The target was a DUF2218 domain-containing protein from Burkholderia, possibly a single domain of it: MTARTMPNAQPAPFVSTAELTLPQADRVLFKLCKHYAIKVPVVFDEHRATVDFPYGVCRMLRTDDQLSLRCEADAADKLAQIQYVMDEHLALMSRNRQLVVEWQRA

The starting binder was a nanobody, numbered here sequentially along its chain: QLQLVESGGGLVQPGGSLRLSCEASGSTLSDYLTAWYRQAPGKQRELVAPIISTGRKDYADSVKGRFTISRDNAKNTVYLQMNSLRPEDTAIYYCAAPGYAIRSPKQHWGKGTPVTVSS

The site lay mainly on the target's strands and adjoining loops. Target Pro41, Val42 and Val43 formed a nonpolar stretch, while Thr50 and Val57 sat among the charged Arg48, Asp52, Arg59 and Glu72. The nanobody met this surface with its three complementarity-determining regions (CDRs) and part of its framework.

All structures and binding effects described here were computed, and none was measured by experiment. Each mutant was made from and compared with the reference, the best design up to that point.

## Mutant 1: Pro50Trp

Binder Pro50, in CDR2, rested against target Thr50. With Pro50Trp in place, the binder was predicted to underperform the reference. The mutant could not be placed reliably on the target, so its contacts were unknown. The bulky indole probably needed more room than the compact proline ring had occupied.

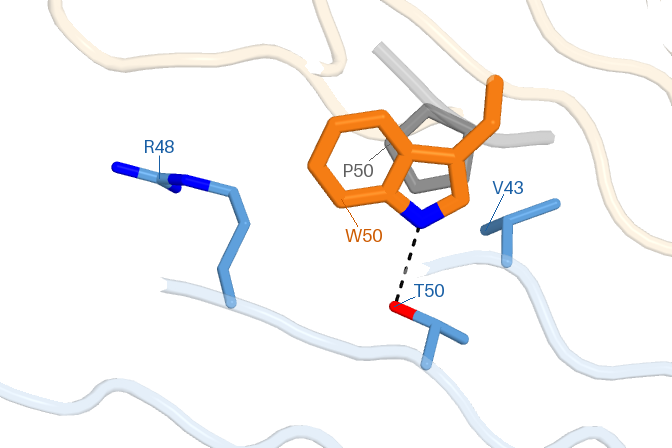
Pro50Trp is shown with the old side chain in gray, the new one in orange, and target Val43, Arg48 and Thr50 in blue. In every panel, a dashed line is a polar contact in that particular model; the text follows the consensus of the predictions, so the two can differ.

## Mutant 2: Leu33Arg

Leu33, in the binder's CDR1, lay across target Pro41, Val42 and Val43. Introducing Leu33Arg brought a steep decline in predicted binding. No dependable pose emerged. A likely cause was the cost of burying a charged group against side chains that could not replace its hydrogen bonds to water.

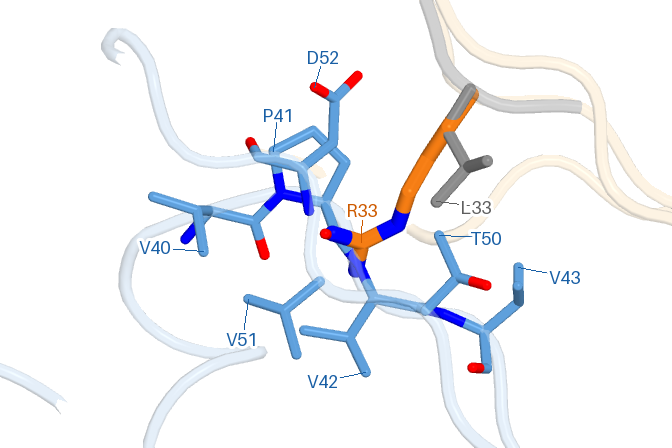
Leu33Arg is laid onto the earlier pose, beside target Pro41, Val42, Val43 and Asp52.

## Mutant 3: Pro98Val

Binder Pro98, in CDR3, touched target Pro41 and Val43. The Pro98Val swap boosted predicted affinity, and this mutant became the reference. Val98 kept only the Pro41 contact, but binder Tyr100 now reached target Pro54. Removing proline's backbone constraint may have let the loop settle while keeping the position nonpolar.

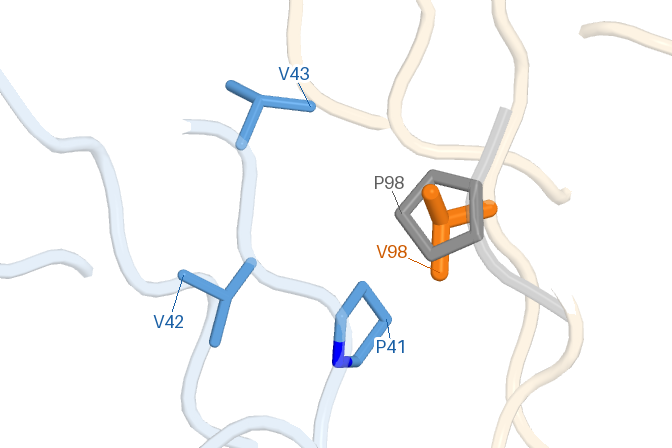
Pro98Val appears with target Pro41, Val42 and Val43.

## Mutant 4: Gly99Arg

Binder Gly99, also in CDR3, only grazed target Pro41. Modeling suggested that, upon Gly99Arg, the binder gained greatly in affinity, and the swap was carried forward. Arg99 itself still only grazed Pro41. Binder Ser104 gained a hydrogen bond to the backbone of target Ile38, while binder Pro50 drew back from target Thr50, and binder Tyr100 from target Val40 and Pro41. These contacts did not explain so large a gain; replacing a flexible glycine perhaps steadied the loop.

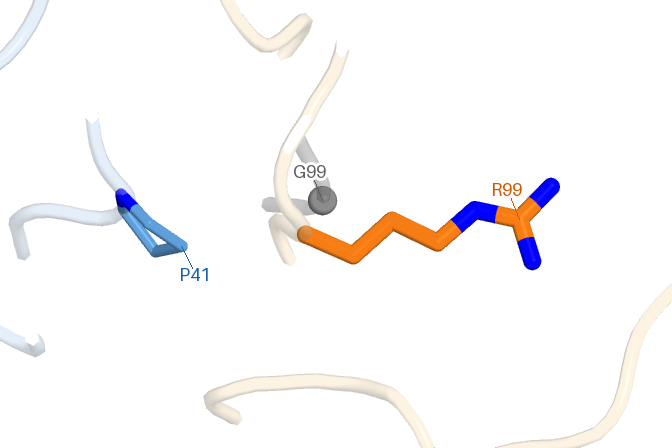
Gly99Arg is drawn beside target Pro41.

## Mutant 5: Val98Thr

Next came Val98Thr, at the CDR3 valine that leaned on target Pro41. It worsened predicted binding severely and was not kept. The binder adopted a different pose, with Thr98 skimming target Gln81 and Tyr84. Threonine resembles valine in shape but trades a methyl for a hydroxyl, which may have been enough to unsettle this particular reference.

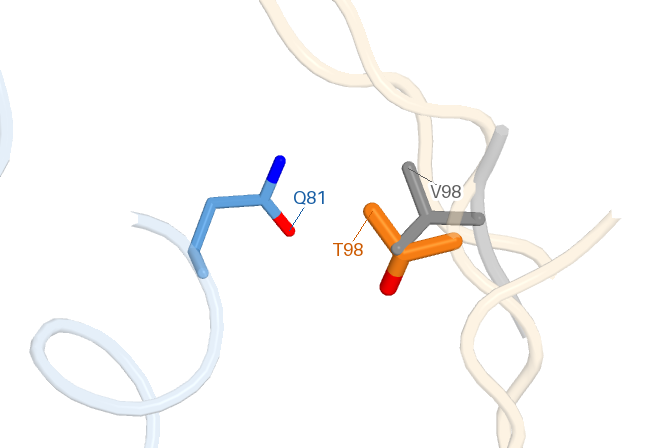
Val98Thr is shown near target Gln81, with the old binder laid onto the new pose.

## Mutant 6: Pro50Trp

In the current reference, binder Pro50 made only glancing contact with target Val43 and Thr50. In the Pro50Trp variant, the modeled interaction was greatly weakened. Again no pose could be trusted, suggesting that a loosely fitting proline had not left enough space for tryptophan.

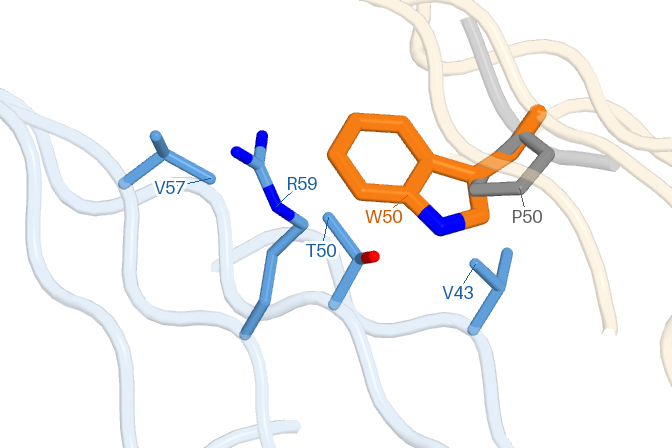
Pro50Trp is superimposed on the earlier pose, with target Val43, Thr50, Val57 and Arg59.

## Mutant 7: Arg56Tyr

Binder Arg56, in CDR2, touched target Pro13 and formed a salt bridge with target Glu72. With Arg56Tyr in place, the binder outperformed the reference in predicted binding and replaced it. Tyr56 lay against target Val57 and Glu72. Binder Pro50 closed onto target Val43 and Thr50, and binder Asp58 onto target Arg48, although the hydrogen bond from binder Ser104 was lost. The aromatic ring and snugger CDR2 apparently outweighed a salt bridge, which often contributes little when exposed to water.

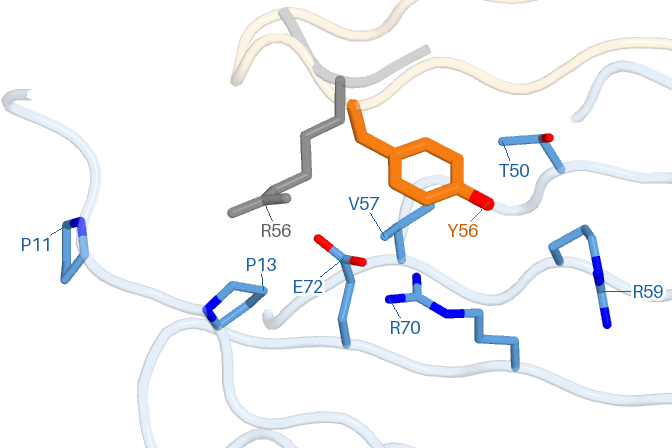
Arg56Tyr appears among target residues including Pro13, Val57, Arg59 and Glu72.

## Mutant 8: Tyr59Arg

Binder Tyr59, in CDR2, hydrogen-bonded to target Arg48 through its backbone. Introducing Tyr59Arg gave a large decline in predicted binding, and the mutant's placement was uncertain. Arginine offers the same backbone atoms, so the tyrosine ring may have mattered by supporting the binder's own structure.

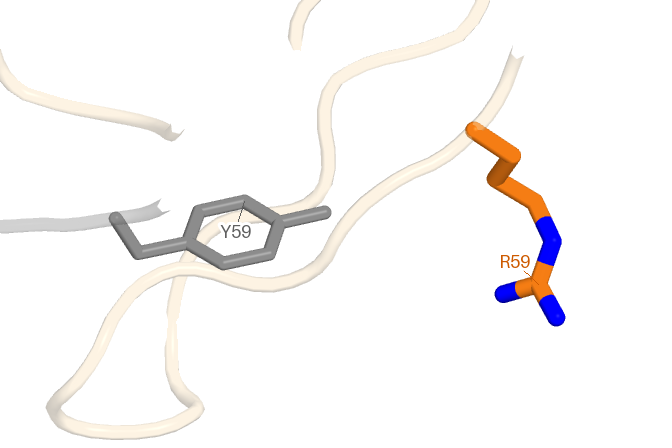
Tyr59Arg is laid onto the earlier pose, with no target residue near enough to draw.

## Mutant 9: Val98Thr

Binder Val98 still rested on target Pro41 when Val98Thr was made in the reference carrying Tyr56. The mutation spared predicted affinity, but offered no gain and was not adopted. Thr98 kept the Pro41 contact. Only Arg56Tyr separated this mutant from the earlier threonine mutant, so a better-seated CDR2 plausibly made CDR3 more forgiving.

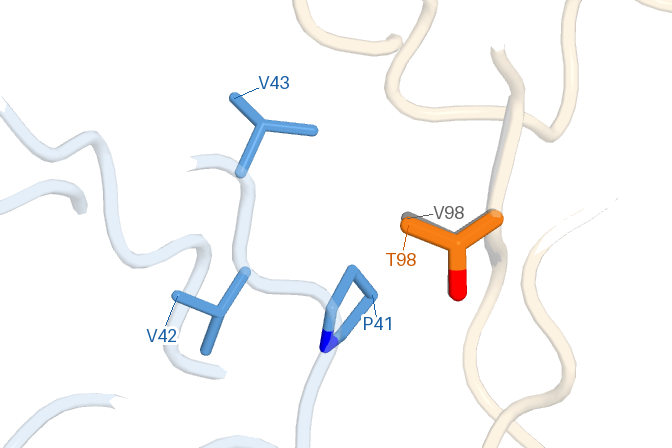
Val98Thr is drawn with target Pro41, Val42 and Val43.

## Mutant 10: Gln107Ile

Binder Gln107, late in CDR3, brushed target Val42 and Val43. Modeling suggested that, upon Gln107Ile, the binder retained about the same affinity, and the reference stood. Ile107 brushed only Val42, while binder Tyr37 gained contact with target Val43. The position seemed too peripheral to reward a hydrophobic side chain.

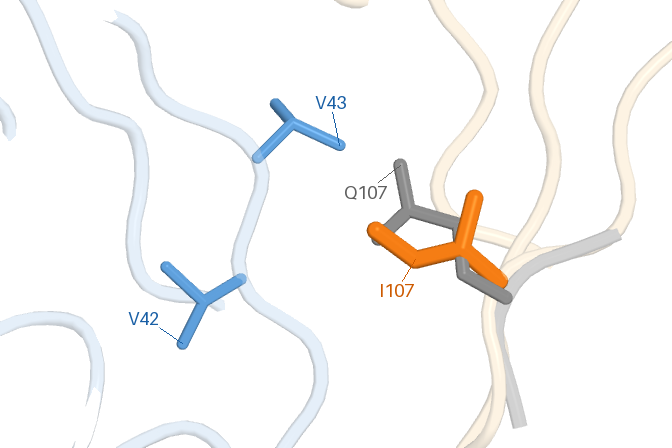
Gln107Ile appears beside target Val42 and Val43.

## Mutant 11: Tyr56Phe

Tyr56Phe removed the hydroxyl from the CDR2 ring that lay on target Val57 and Glu72. It left predicted binding essentially alone and was not kept. Phe56 held both contacts and also reached target Thr50 and Arg59. The ring, rather than its hydroxyl, therefore appeared to be the useful part.

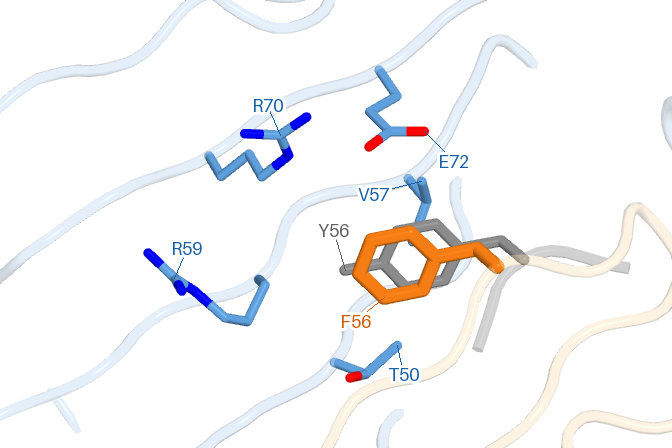
Tyr56Phe is shown with target Thr50, Val57, Arg59, Arg70 and Glu72.

## Mutant 12: Ile52Gln

Binder Ile52, in CDR2, pressed against target Asp52 and Val57. In the Ile52Gln variant, the predicted interaction was sharply weakened. Gln52 kept both contacts and added a hydrogen bond to the aspartate. Binder Leu47 and Tyr100 gained contact with target Arg48 and Pro41, respectively, but binder Pro50 lost target Val43. The new bond probably failed to repay the cost of stripping water from the amide.

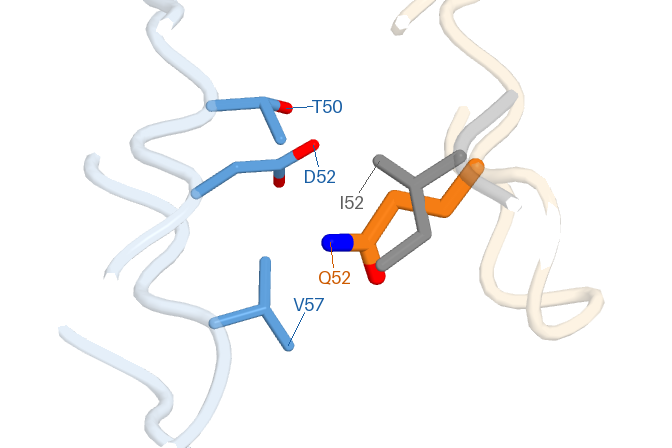
Ile52Gln is drawn with target Thr50, Asp52 and Val57.

## Mutant 13: Tyr100Ala

Binder Tyr100, in CDR3, lightly touched target Lys39 and Pro41. With Tyr100Ala in place, the binder roughly matched the reference in predicted binding, without displacing it. Ala100 sat against Pro41, suggesting that a methyl group sufficed here.

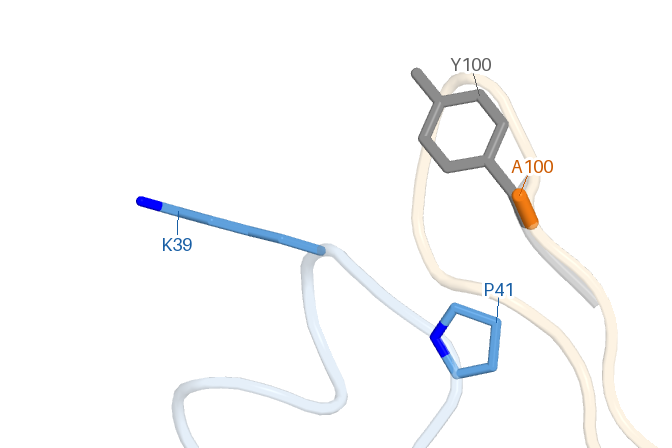
Tyr100Ala appears beside target Lys39 and Pro41.

## Mutant 14: Ser104Asn

Binder Ser104, in CDR3, now made only faint contact with Ile38, in a target helix. Introducing Ser104Asn produced no clear shift in predicted binding, so serine stayed. Asn104 formed a backbone-to-backbone hydrogen bond with Ile38, which may merely have replaced a bond to water.

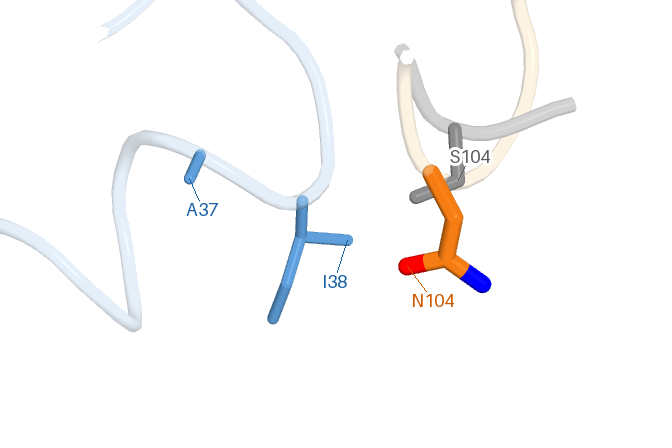
Ser104Asn is shown with target Ala37 and Ile38.

## Mutant 15: Tyr59Asp

Tyr59Asp placed an acid at the CDR2 position whose backbone bonded to target Arg48. The mutation compromised predicted affinity. Asp59 made no lasting contact with the target. Binder Pro50 lost its packing against target Val43, as did binder Asp58 against target Arg48, although binder Leu47 now touched that arginine. Since both charges fared poorly here, loss of the ring was the likelier shared cause.

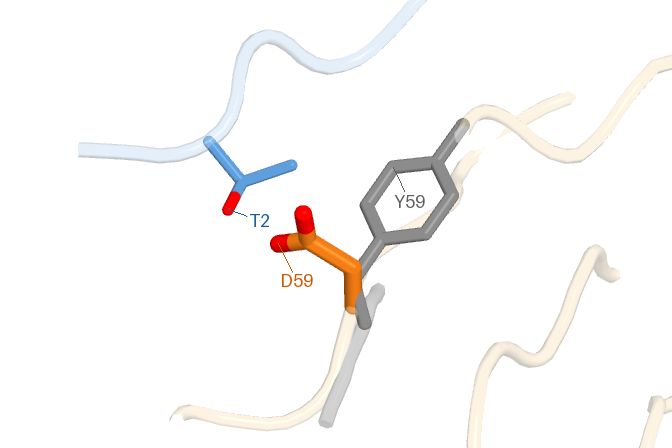
Tyr59Asp is drawn with target Thr2.

## Mutant 16: Ile52Tyr

The reference still held binder Ile52 against target Asp52 and Val57. Modeling suggested that, upon Ile52Tyr, the binder lost much of its affinity. Tyr52 touched and hydrogen-bonded to the aspartate but lost Val57. Binder Leu33 gained contact with target Thr50, while binder Pro50 lost target Val43. As with glutamine, a longer side chain with a polar tip seemed a poor substitute for isoleucine's branched, nonpolar shape.

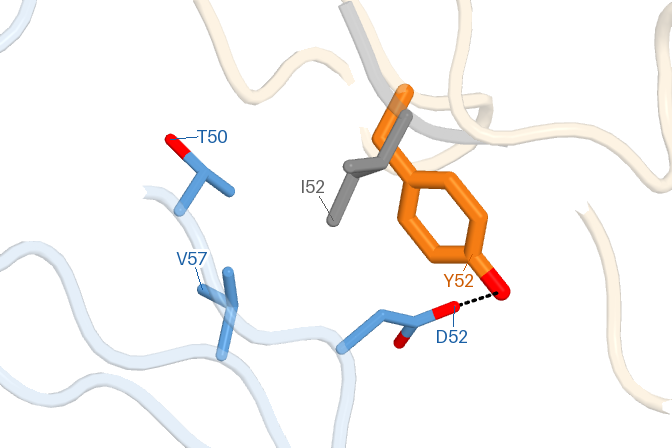
Ile52Tyr appears with target Thr50, Asp52 and Val57.

## Mutant 17: Tyr100Phe

Tyr100Phe trimmed the CDR3 side chain that skimmed target Lys39 and Pro41. It left predicted binding about the same, and the reference stood. Phe100 settled against Pro41 as alanine had, implying that neither size nor the hydroxyl mattered much here.

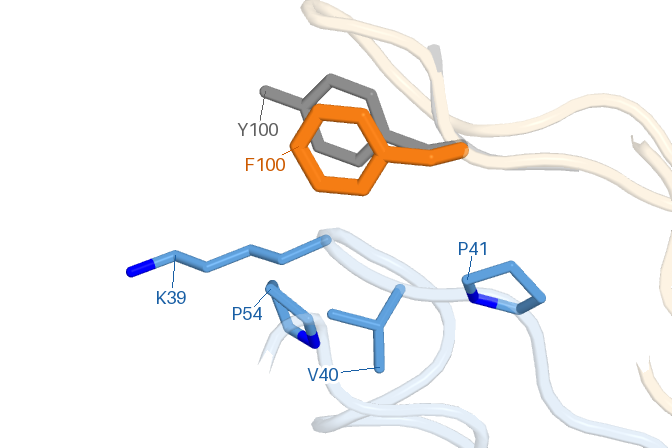
Tyr100Phe is shown with target Lys39, Val40, Pro41 and Pro54.

## The resulting design

The best design was Arg56Tyr/Pro98Val/Gly99Arg, which had a confidently modeled interface and was predicted to bind far better than the start. Its sequence was: QLQLVESGGGLVQPGGSLRLSCEASGSTLSDYLTAWYRQAPGKQRELVAPIISTGYKDYADSVKGRFTISRDNAKNTVYLQMNSLRPEDTAIYYCAAVRYAIRSPKQHWGKGTPVTVSS

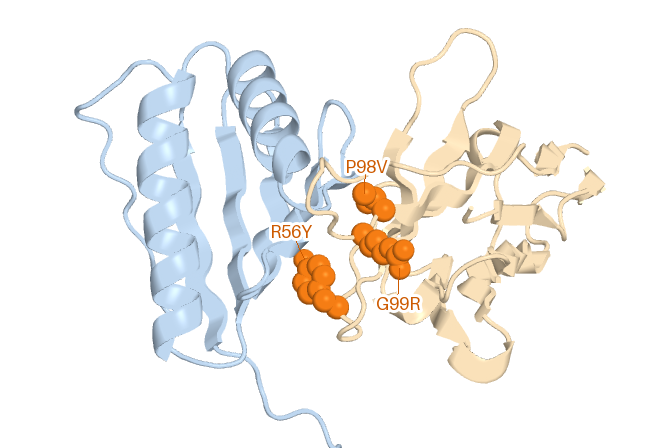
The whole final complex is shown with the target in pale blue, the binder in pale orange, and the side chains changed from the start as orange spheres.

## What the predictions favored

The predictions favored nonpolar cover for target Pro41 to Val43, supplied by binder Leu33, Ala35, Leu47, Pro50 and Val98. Around target Val57, they favored a branched aliphatic residue at binder position 52 and an aromatic ring, tyrosine or phenylalanine, at 56. Binder Asp58 and Asp61 formed salt bridges with target Arg48, though neither was varied, and tyrosine at binder position 59 was preferred to either charge tried.

In CDR3, the models preferred valine to proline at 98 and arginine to glycine at 99, possibly through effects on loop conformation, while positions 100, 104 and 107 tolerated the swaps tried. Threonine at 98 was acceptable only alongside Tyr56. The binder changes to avoid were arginine at 33, tryptophan's bulk at 50, a charged residue at 59, and glutamine or tyrosine at 52, where predicted affinity fell sharply despite a new hydrogen bond.